# Reshaping a minibinder against a bL12 domain protein

The target is a eukaryotic large ribosomal subunit protein bL12 C-terminal domain-containing protein.

Target sequence: MAMAMPAKGMSPGTTSASSAPPTETAPPVEKKEKTEFEVKLESFTPEGKIKVIKEVRSITNLGLKEAKELVEKAPIVVKSNVPKADAEAMKKQLEAAGAKVALE

Starting binder sequence: SIRALIDRAIYYLEQFIKEGDFRYYYQTRNLVREIRRRVASGKDRLSDDDMEDFEIVMFVGEDEFRRRNQ

Co-folded model of the target and the binder:
């Protein structure tokens, strides 16, 4: 039943938001050299959890509750589209706190 | 000093997280209570960094305690 792909746009609530992002979500351009990285928190030591949360707050600008929840979801990407130099600095800081970090 | 109390609270909380022994949590809680008492009396002031660390200790300590008491 229903298919309703954009046949008639009868949803007035959404027209005010012509927030249909242009197709930027599908630029499958493979970068030949990696210039931006994802900082992935893979794990952390139990005794380093407090320091890791503090660093994640600084990196992400999240509140304490959100940063703690993010850290507890590891393995998880904490920040993406990070220039190489910044990503390496973040990795160093997190590793000093007792985390295992991958740059992807 | 109040910074030393915060550092000790962090240490005990780290041990609680690592080992799960509630005696470490109770030590953390006792230190948090003492820090609050000193600040309320006006005897000590918390710098912004000390306040951040203190807030982390309080929030994480209660959450870890709750998780282990389920």
């Amino acid at each position: 039943m229903a298919m309703a792909m954009p046949a008639k746009g009868m949803s007035p609530g959404t027209t005010s938001a012509s927030s249909a992002p242009p197709t930027e979500t599908a630029p499958p351009v493979e970068k030949k050299e990696k210039t931006e990285f994802e900082v992935k928190l893979e794990s952390f030591t139990p005794e380093g959890k407090i320091k890791v949360i503090k660093e994640v707050r600084s990196i992400t600008n999240l509140g304490l509750k959100e940063a703690k929840e993010l850290v507890e979801k590891a393995p998880i990407v904490v920040k993406s589209n990070v220039p190489k130099a910044d990503a390496e600095a973040m990795k160093k800081q997190l590793e000093a706190a007792g985390a295992k970090v991958a740059l992807e | 000093s109040i910074r030393a109390l915060i550092d000790r609270a962090i240490y005990y909380l780290e041990q609680f997280i690592k080992e799960g022994d509630f005696r470490y949590y109770y030590q953390t809680r006792n230190l948090v209570r003492e820090i609050r008492r000193r600040v309320a009396s006006g005897k000590d002031r918390l710098s912004d960094d000390d306040m951040e660390d203190f807030e982390i200790v309080m929030f994480v300590g209660e959450d870890e305690f709750r998780r282990r008491n389920q």

Every structure and every effect on binding described here comes from computation, not from an experiment.

## The helices facing target I50

In the starting binder, E14 rests against target E47, and I56 sits among target I50, K54 and L64. If a design with E14Q and I56M were built, would it bind better than this parent?

Probably not; it is predicted to fall short. Q14 only grazes the target, while M56 keeps the old contacts and adds target I53. Salt bridges from binder D49 to target K54 and from binder E64 to target K49 disappear. Either the lost charge or the more flexible methionine could be responsible.

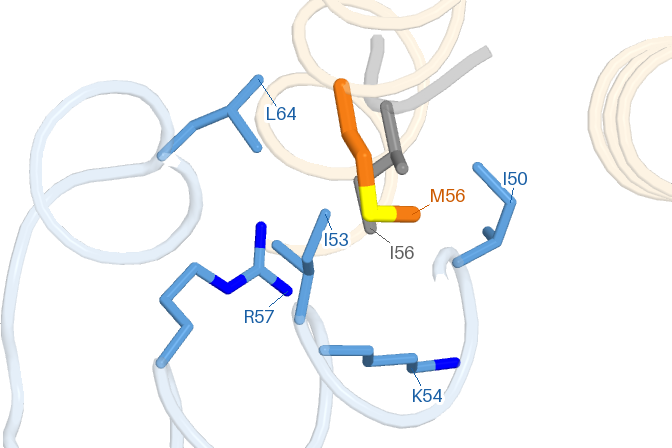
I56M beside target I50, I53, K54, R57 and L64, with the old side chain gray, the new one orange and target residues blue. The close-ups each come from a single predicted structure, whose polar contacts are dashed; the discussion ignores those that don't recur across predictions.

On helix 1, binder I10 brushes target I50, and binder E14 lies against target E47. Is binding preserved, improved or reduced after I10F and E14R?

Reduced, by prediction. No reliable bound arrangement emerges, so contacts cannot explain the loss. Added bulk and reversed charge are both possible causes.

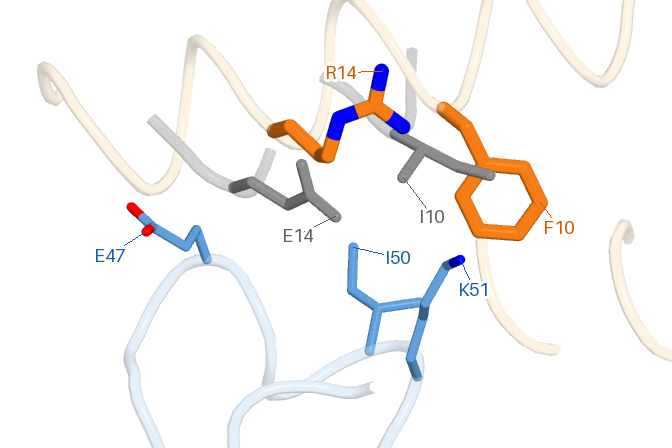
E14R and I10F, shown with target E47, I50 and K51.

Should a design with E14K and E55D count as a downgrade, given that binder E14 meets target E47 and binder E55, on helix 3, just reaches target L64?

Yes, a predicted downgrade, again with no dependable placement on the target. A positive charge at binder position 14 may sit badly near target K51, though the shorter acid at 55 could also contribute.

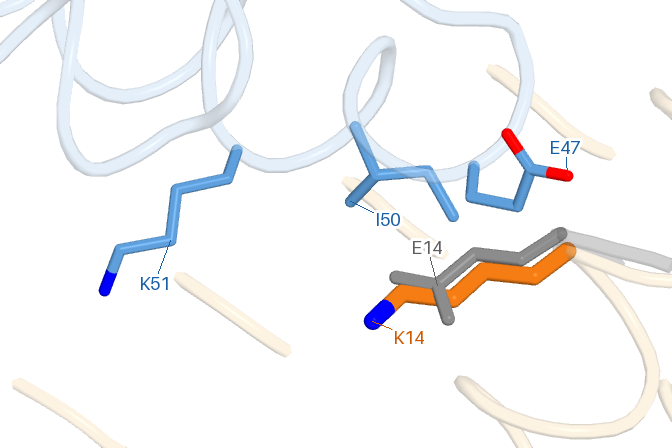
E14K, shown with target E47, I50 and K51.

Binder I17 touches target P46, K49 and I50, while binder F59 covers target L64, K65 and K68. Would a design with I17L and F59V beat the parent?

Most likely, yes: computed binding improves, and both swaps carry forward. L17 concentrates on target I50, and V59 keeps target L64 and K68. Binder K18 gains contact with target E47. Binder D49 and E64 lose their salt bridges, but the latter also escapes the like charge of target E72. The new hydrophobic shapes may seat the helices more comfortably, although neither swap can be credited alone.

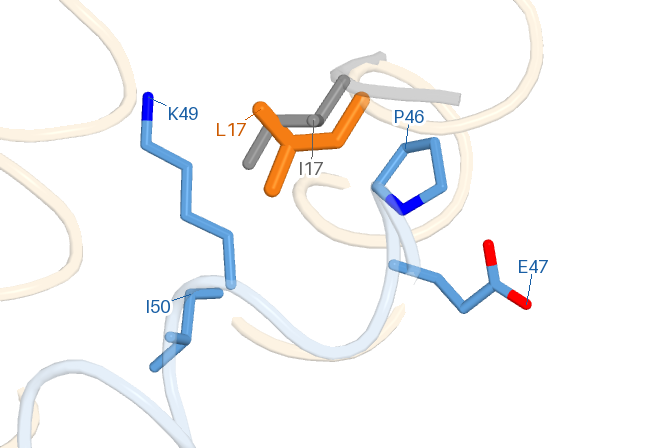
I17L beside target P46, E47, K49 and I50.

Binder L13 presses on target I50, which binder I10 only skims. Do I10V and L13W preserve, improve or reduce binding?

They reduce predicted binding sharply. The design finds no trustworthy position on the target. Tryptophan may be too large for the space beside target I50, but its effect is not separated from that of the valine.

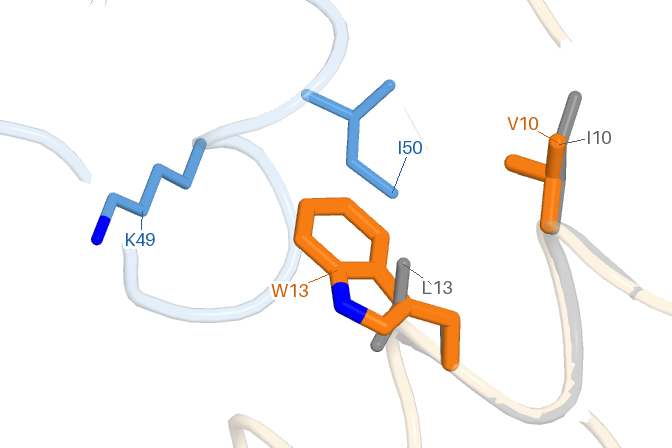
L13W and I10V, laid onto the parent's pose beside target K49 and I50.

In this parent, binder E14 contacts target E47 and pairs with target K51, while binder D53 forms a salt bridge to target K54. Is a design with E14H and D53E a step down?

Yes, it is expected to bind less well. H14 shifts to target P46, and E53 keeps its bridge while leaning on target I50, K51 and K54. Binder D49 regains its bridge, but binder L17 and K18 let go of target I50 and E47. The gains on helix 3 may not repay a loosened helix 1.

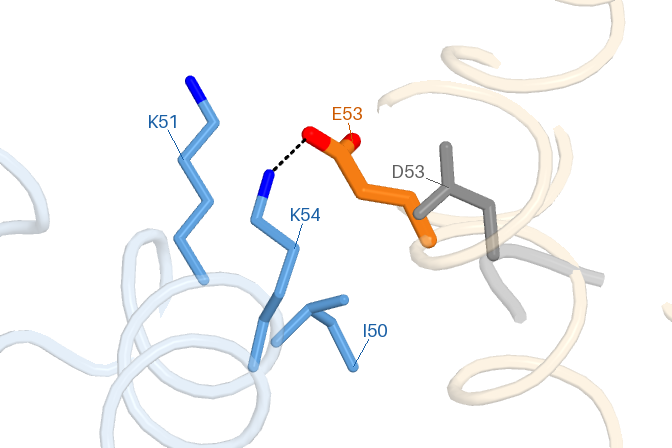
D53E beside target I50, K51 and K54.

## The rim and the framework behind it

Binder E64, late in helix 3, now has no lasting contact with the target. Assuming E64Y were made, would it outdo the parent?

Probably not; modelled binding is weaker. Y64 makes only glancing contact with target K49. Binder V59 picks up target K65, but binder E14 loses its bridge to target K51. Removing an acid may be costly opposite such a lysine-rich surface.

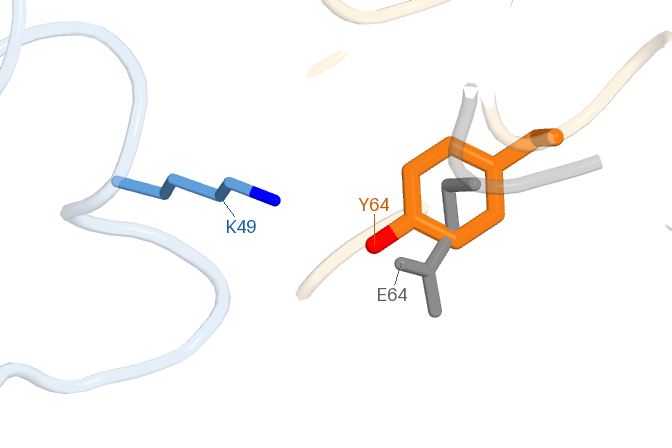
E64Y near target K49.

Neither binder A4, on helix 1, nor binder F65, on helix 3, holds on to the target. Is binding kept, strengthened or weakened by A4F and F65Y?

Strengthened, in the prediction, and this design becomes the parent. Neither new residue makes steady contact, but binder R67 gains a salt bridge to target E72. The swaps may act indirectly, through how the helices settle together, and which one matters is unknown.

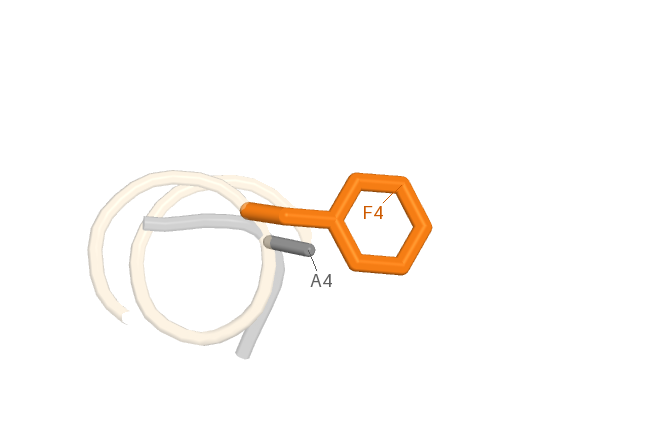
A4F, with no target residue close enough to draw.

Should E14R by itself be considered a downgrade, when it replaces the binder glutamate lying against target E47?

Yes, the calculation makes it one. R14 keeps that contact and adds a hydrogen bond to the backbone of target E47, but it also brings a positive charge close to target K51. The new bond apparently does not make up for losing an acid near that lysine.

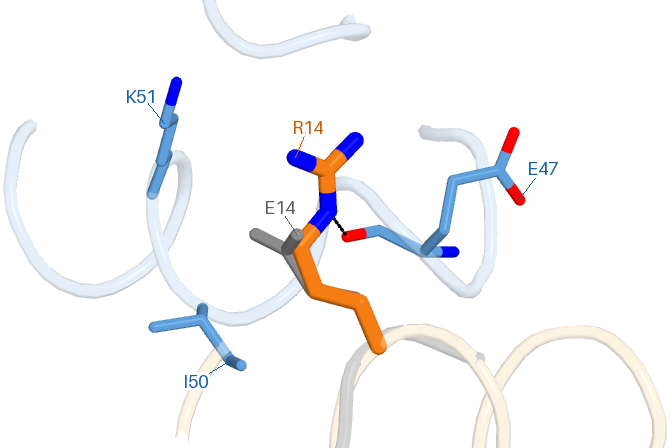
E14R beside target E47, I50 and K51.

Binder Q27 lies on helix 2 without a regular target partner, while binder E14 touches target E47. Would E14R together with Q27M bind better than the parent?

Probably not; it too is predicted to trail. R14 again bonds to the backbone of target E47, and M27 stays out of the interface. Since E14R alone also falls behind, it is the likely cause.

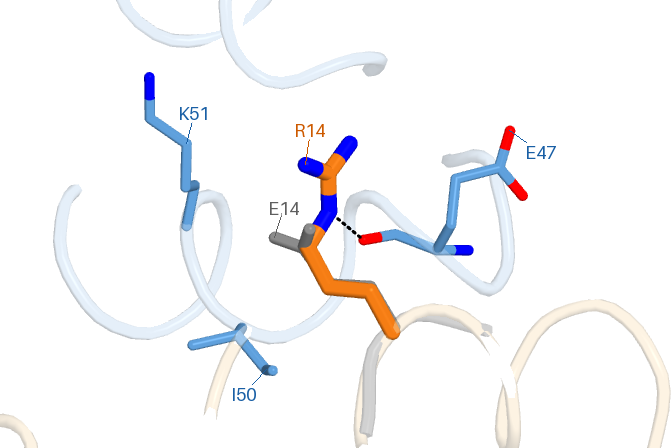
E14R in the design that also carries Q27M, with target E47, I50 and K51.

Binder A40, also on helix 2, makes no sustained target contact. Does A40M leave binding intact, raise it or lower it?

It lowers computed binding. M40 does not engage the target either, so the contacts offer no explanation.

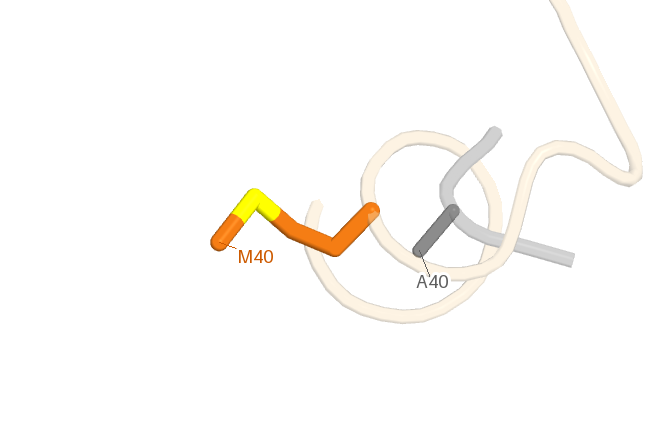
A40M, with no target residue within drawing distance.

## The central patch and its surroundings

Binder I56 nestles among target I50, K54 and L64. Would I56F be a step backward?

Yes, and a large one in predicted binding. F56 retains all three neighbours and reaches target I53, as methionine does. The site seems to suit the compact, branched shape of isoleucine, and a rigid ring may add contact at the expense of fit.

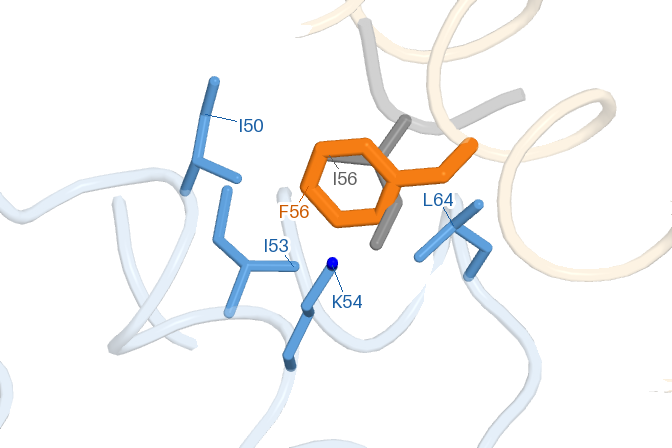
I56F among target I50, I53, K54 and L64.

Binder E14 meets target E47, and binder E52 forms a salt bridge with target R57. If E14D and E52L were combined, would the design overtake the parent?

Probably not; they are predicted to be about even, and the parent stays. The binder docks differently, with D14 engaging target R57, G63 and L64, and L52 lying against target K68. The tie therefore says little about either swap in the original arrangement.

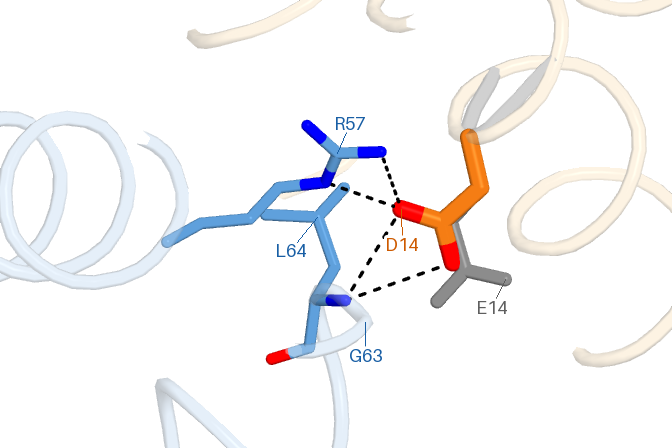
E14D with target R57, G63 and L64, the parent laid onto the new pose.

Is binding preserved, improved or reduced by Q27M alone, at a helix 2 position with no stable target contact?

Preserved, as modelled, and the swap is not kept. M27 remains uninvolved with the target. This supports the reading that arginine causes the loss when E14R and Q27M come together.

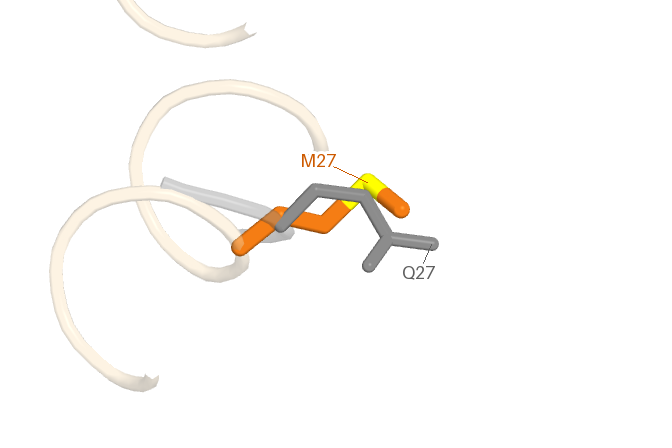
Q27M, with no target residue near enough to show.

Binder L13 sits directly against target I50. Should L13A be regarded as a downgrade?

No, it is a large predicted upgrade, and the design becomes the parent. A13 hardly reaches target I50, but binder V60 now settles against that residue, and binder D49 recovers its salt bridge to target K54. Leucine may have acted as a wedge, so that trimming it to a methyl group lets helix 3 close in.

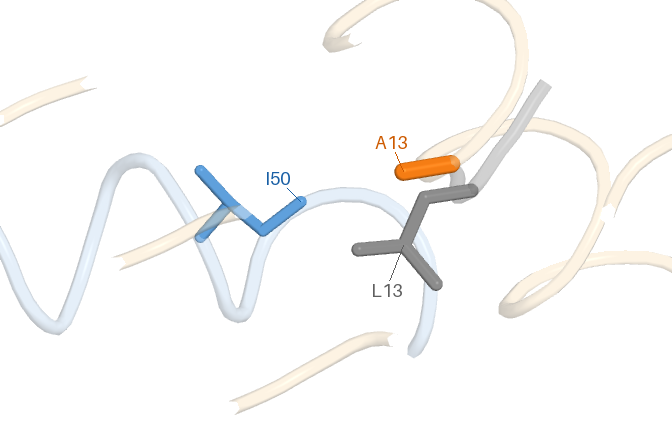
L13A beside target I50.

Binder I56 still contacts target I50, K54 and L64. Would an I56E design bind more tightly than the new parent?

Probably not; it is expected to fall far short. E56 forms a salt bridge with target R57 but leaves target I50, and binder E52 loses its hold on target K54 and R57. The swap seems merely to take over an existing bridge while putting a charge into a hydrophobic patch.

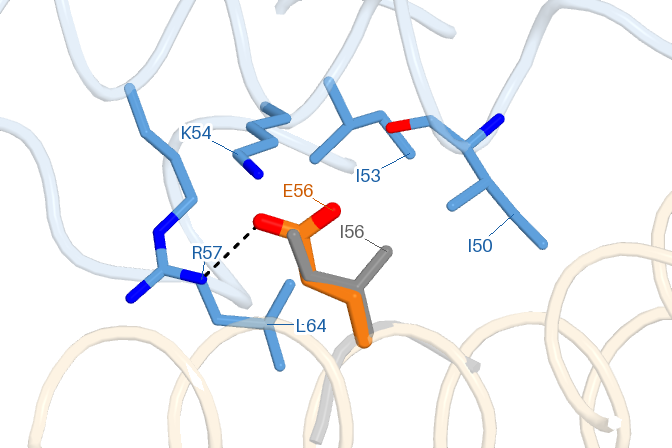
I56E among target I50, I53, K54, R57 and L64.

## Helix 1 opposite target E47 and I50

Binder A13 lightly brushes target I50, while binder E14 touches target E47 and bridges to target K51. Does binding hold, rise or fall with A13L and E14K?

It falls steeply in the prediction. L13 returns to target I50, and K14 only skims target E47 and I50, with no salt bridge. The contacts that binder D49 and V60 gained with alanine vanish. Restored bulk and reversed charge probably both contribute.

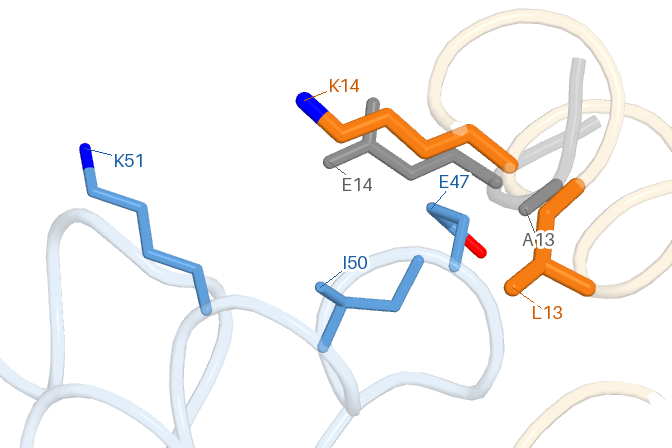
E14K and A13L beside target E47, I50 and K51.

Binder L17 rests on target I50, which binder A13 only just reaches. Is a design that restores both starting residues, through A13L and L17I, a downgrade?

Yes, a severe one by computation. L13 contacts target I50, and I17 spans target P46 and I50, yet binder D49 and V60 again lose target K54 and I50. The same losses accompany both returns to leucine at 13, which suggests that it is the main cause.

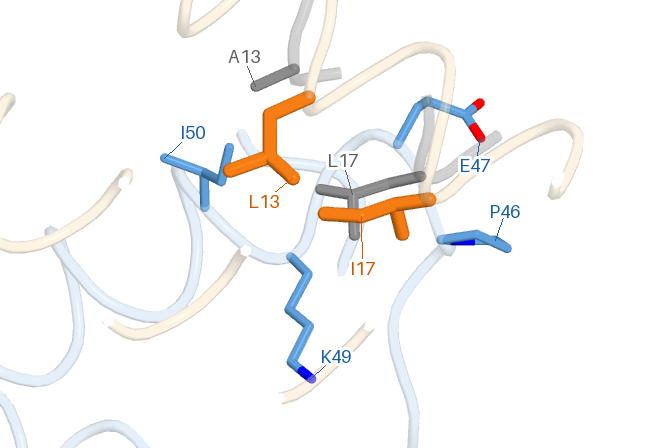
L17I and A13L beside target P46, E47, K49 and I50.

With binder A13 at the edge of target I50, and binder E14 engaging target E47 and K51, would a design carrying A13E and E14Q beat the parent?

Probably not; predicted binding is far weaker. The binder moves to another orientation, where E13 pairs with target R57 and Q14 has no steady partner. A charge beside hydrophobic target I50, together with the lost bridge to target K51, may disfavor the original arrangement.

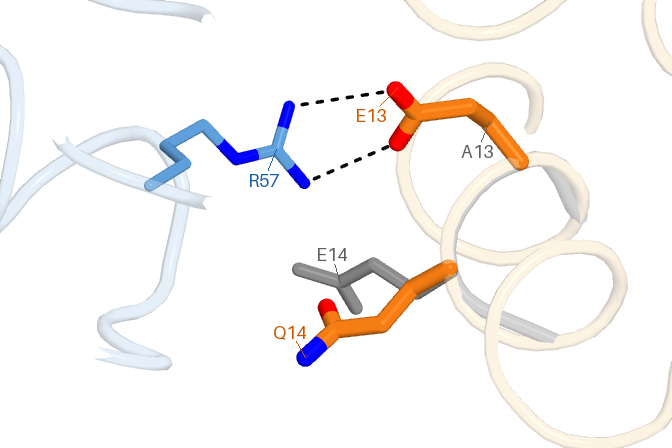
E14Q and A13E with target R57, the parent laid onto the new pose.

## The interface as a whole

The best design carries A4F, L13A, I17L, F59V and F65Y. It is predicted to bind far better than the starting binder, and its interface is modelled with confidence.

Final binder sequence: SIRFLIDRAIYYAEQFLKEGDFRYYYQTRNLVREIRRRVASGKDRLSDDDMEDFEIVMVVGEDEYRRRNQ

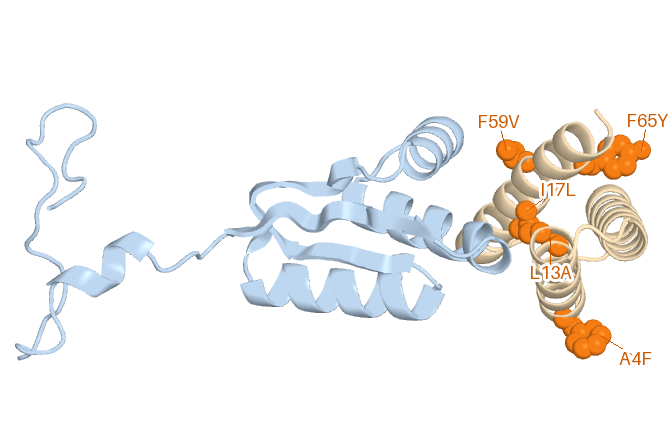
The final complex, with the target pale blue, the binder pale orange and side chains that differ from the start as orange spheres.

What does this target want from a binder? The predictions favor a closely fitted hydrophobic center. Binder L17, I56 and V60 gather around target I50, while binder I56 and V59 cover target L64. Isoleucine fares best among the residues tried at binder position 56, and a small alanine at 13 gives the clearest single gain. Binder L17 with V59, and F4 with Y65, are supported only as pairs.

Around that center, they favor acids facing the target's basic residues: binder E14 with target K51, binder D49 and D53 with target K54, binder E52 with target R57, and binder D63 with target K68. Binder R67 supplies the opposite pairing with target E72.

They argue against bulk or charge at binder position 13, a positive residue at 14, and an aromatic ring or an acid at 56. Extra contacts from one side chain are a poor guide here, and the predictions instead favor residues that let both helices sit against the target together.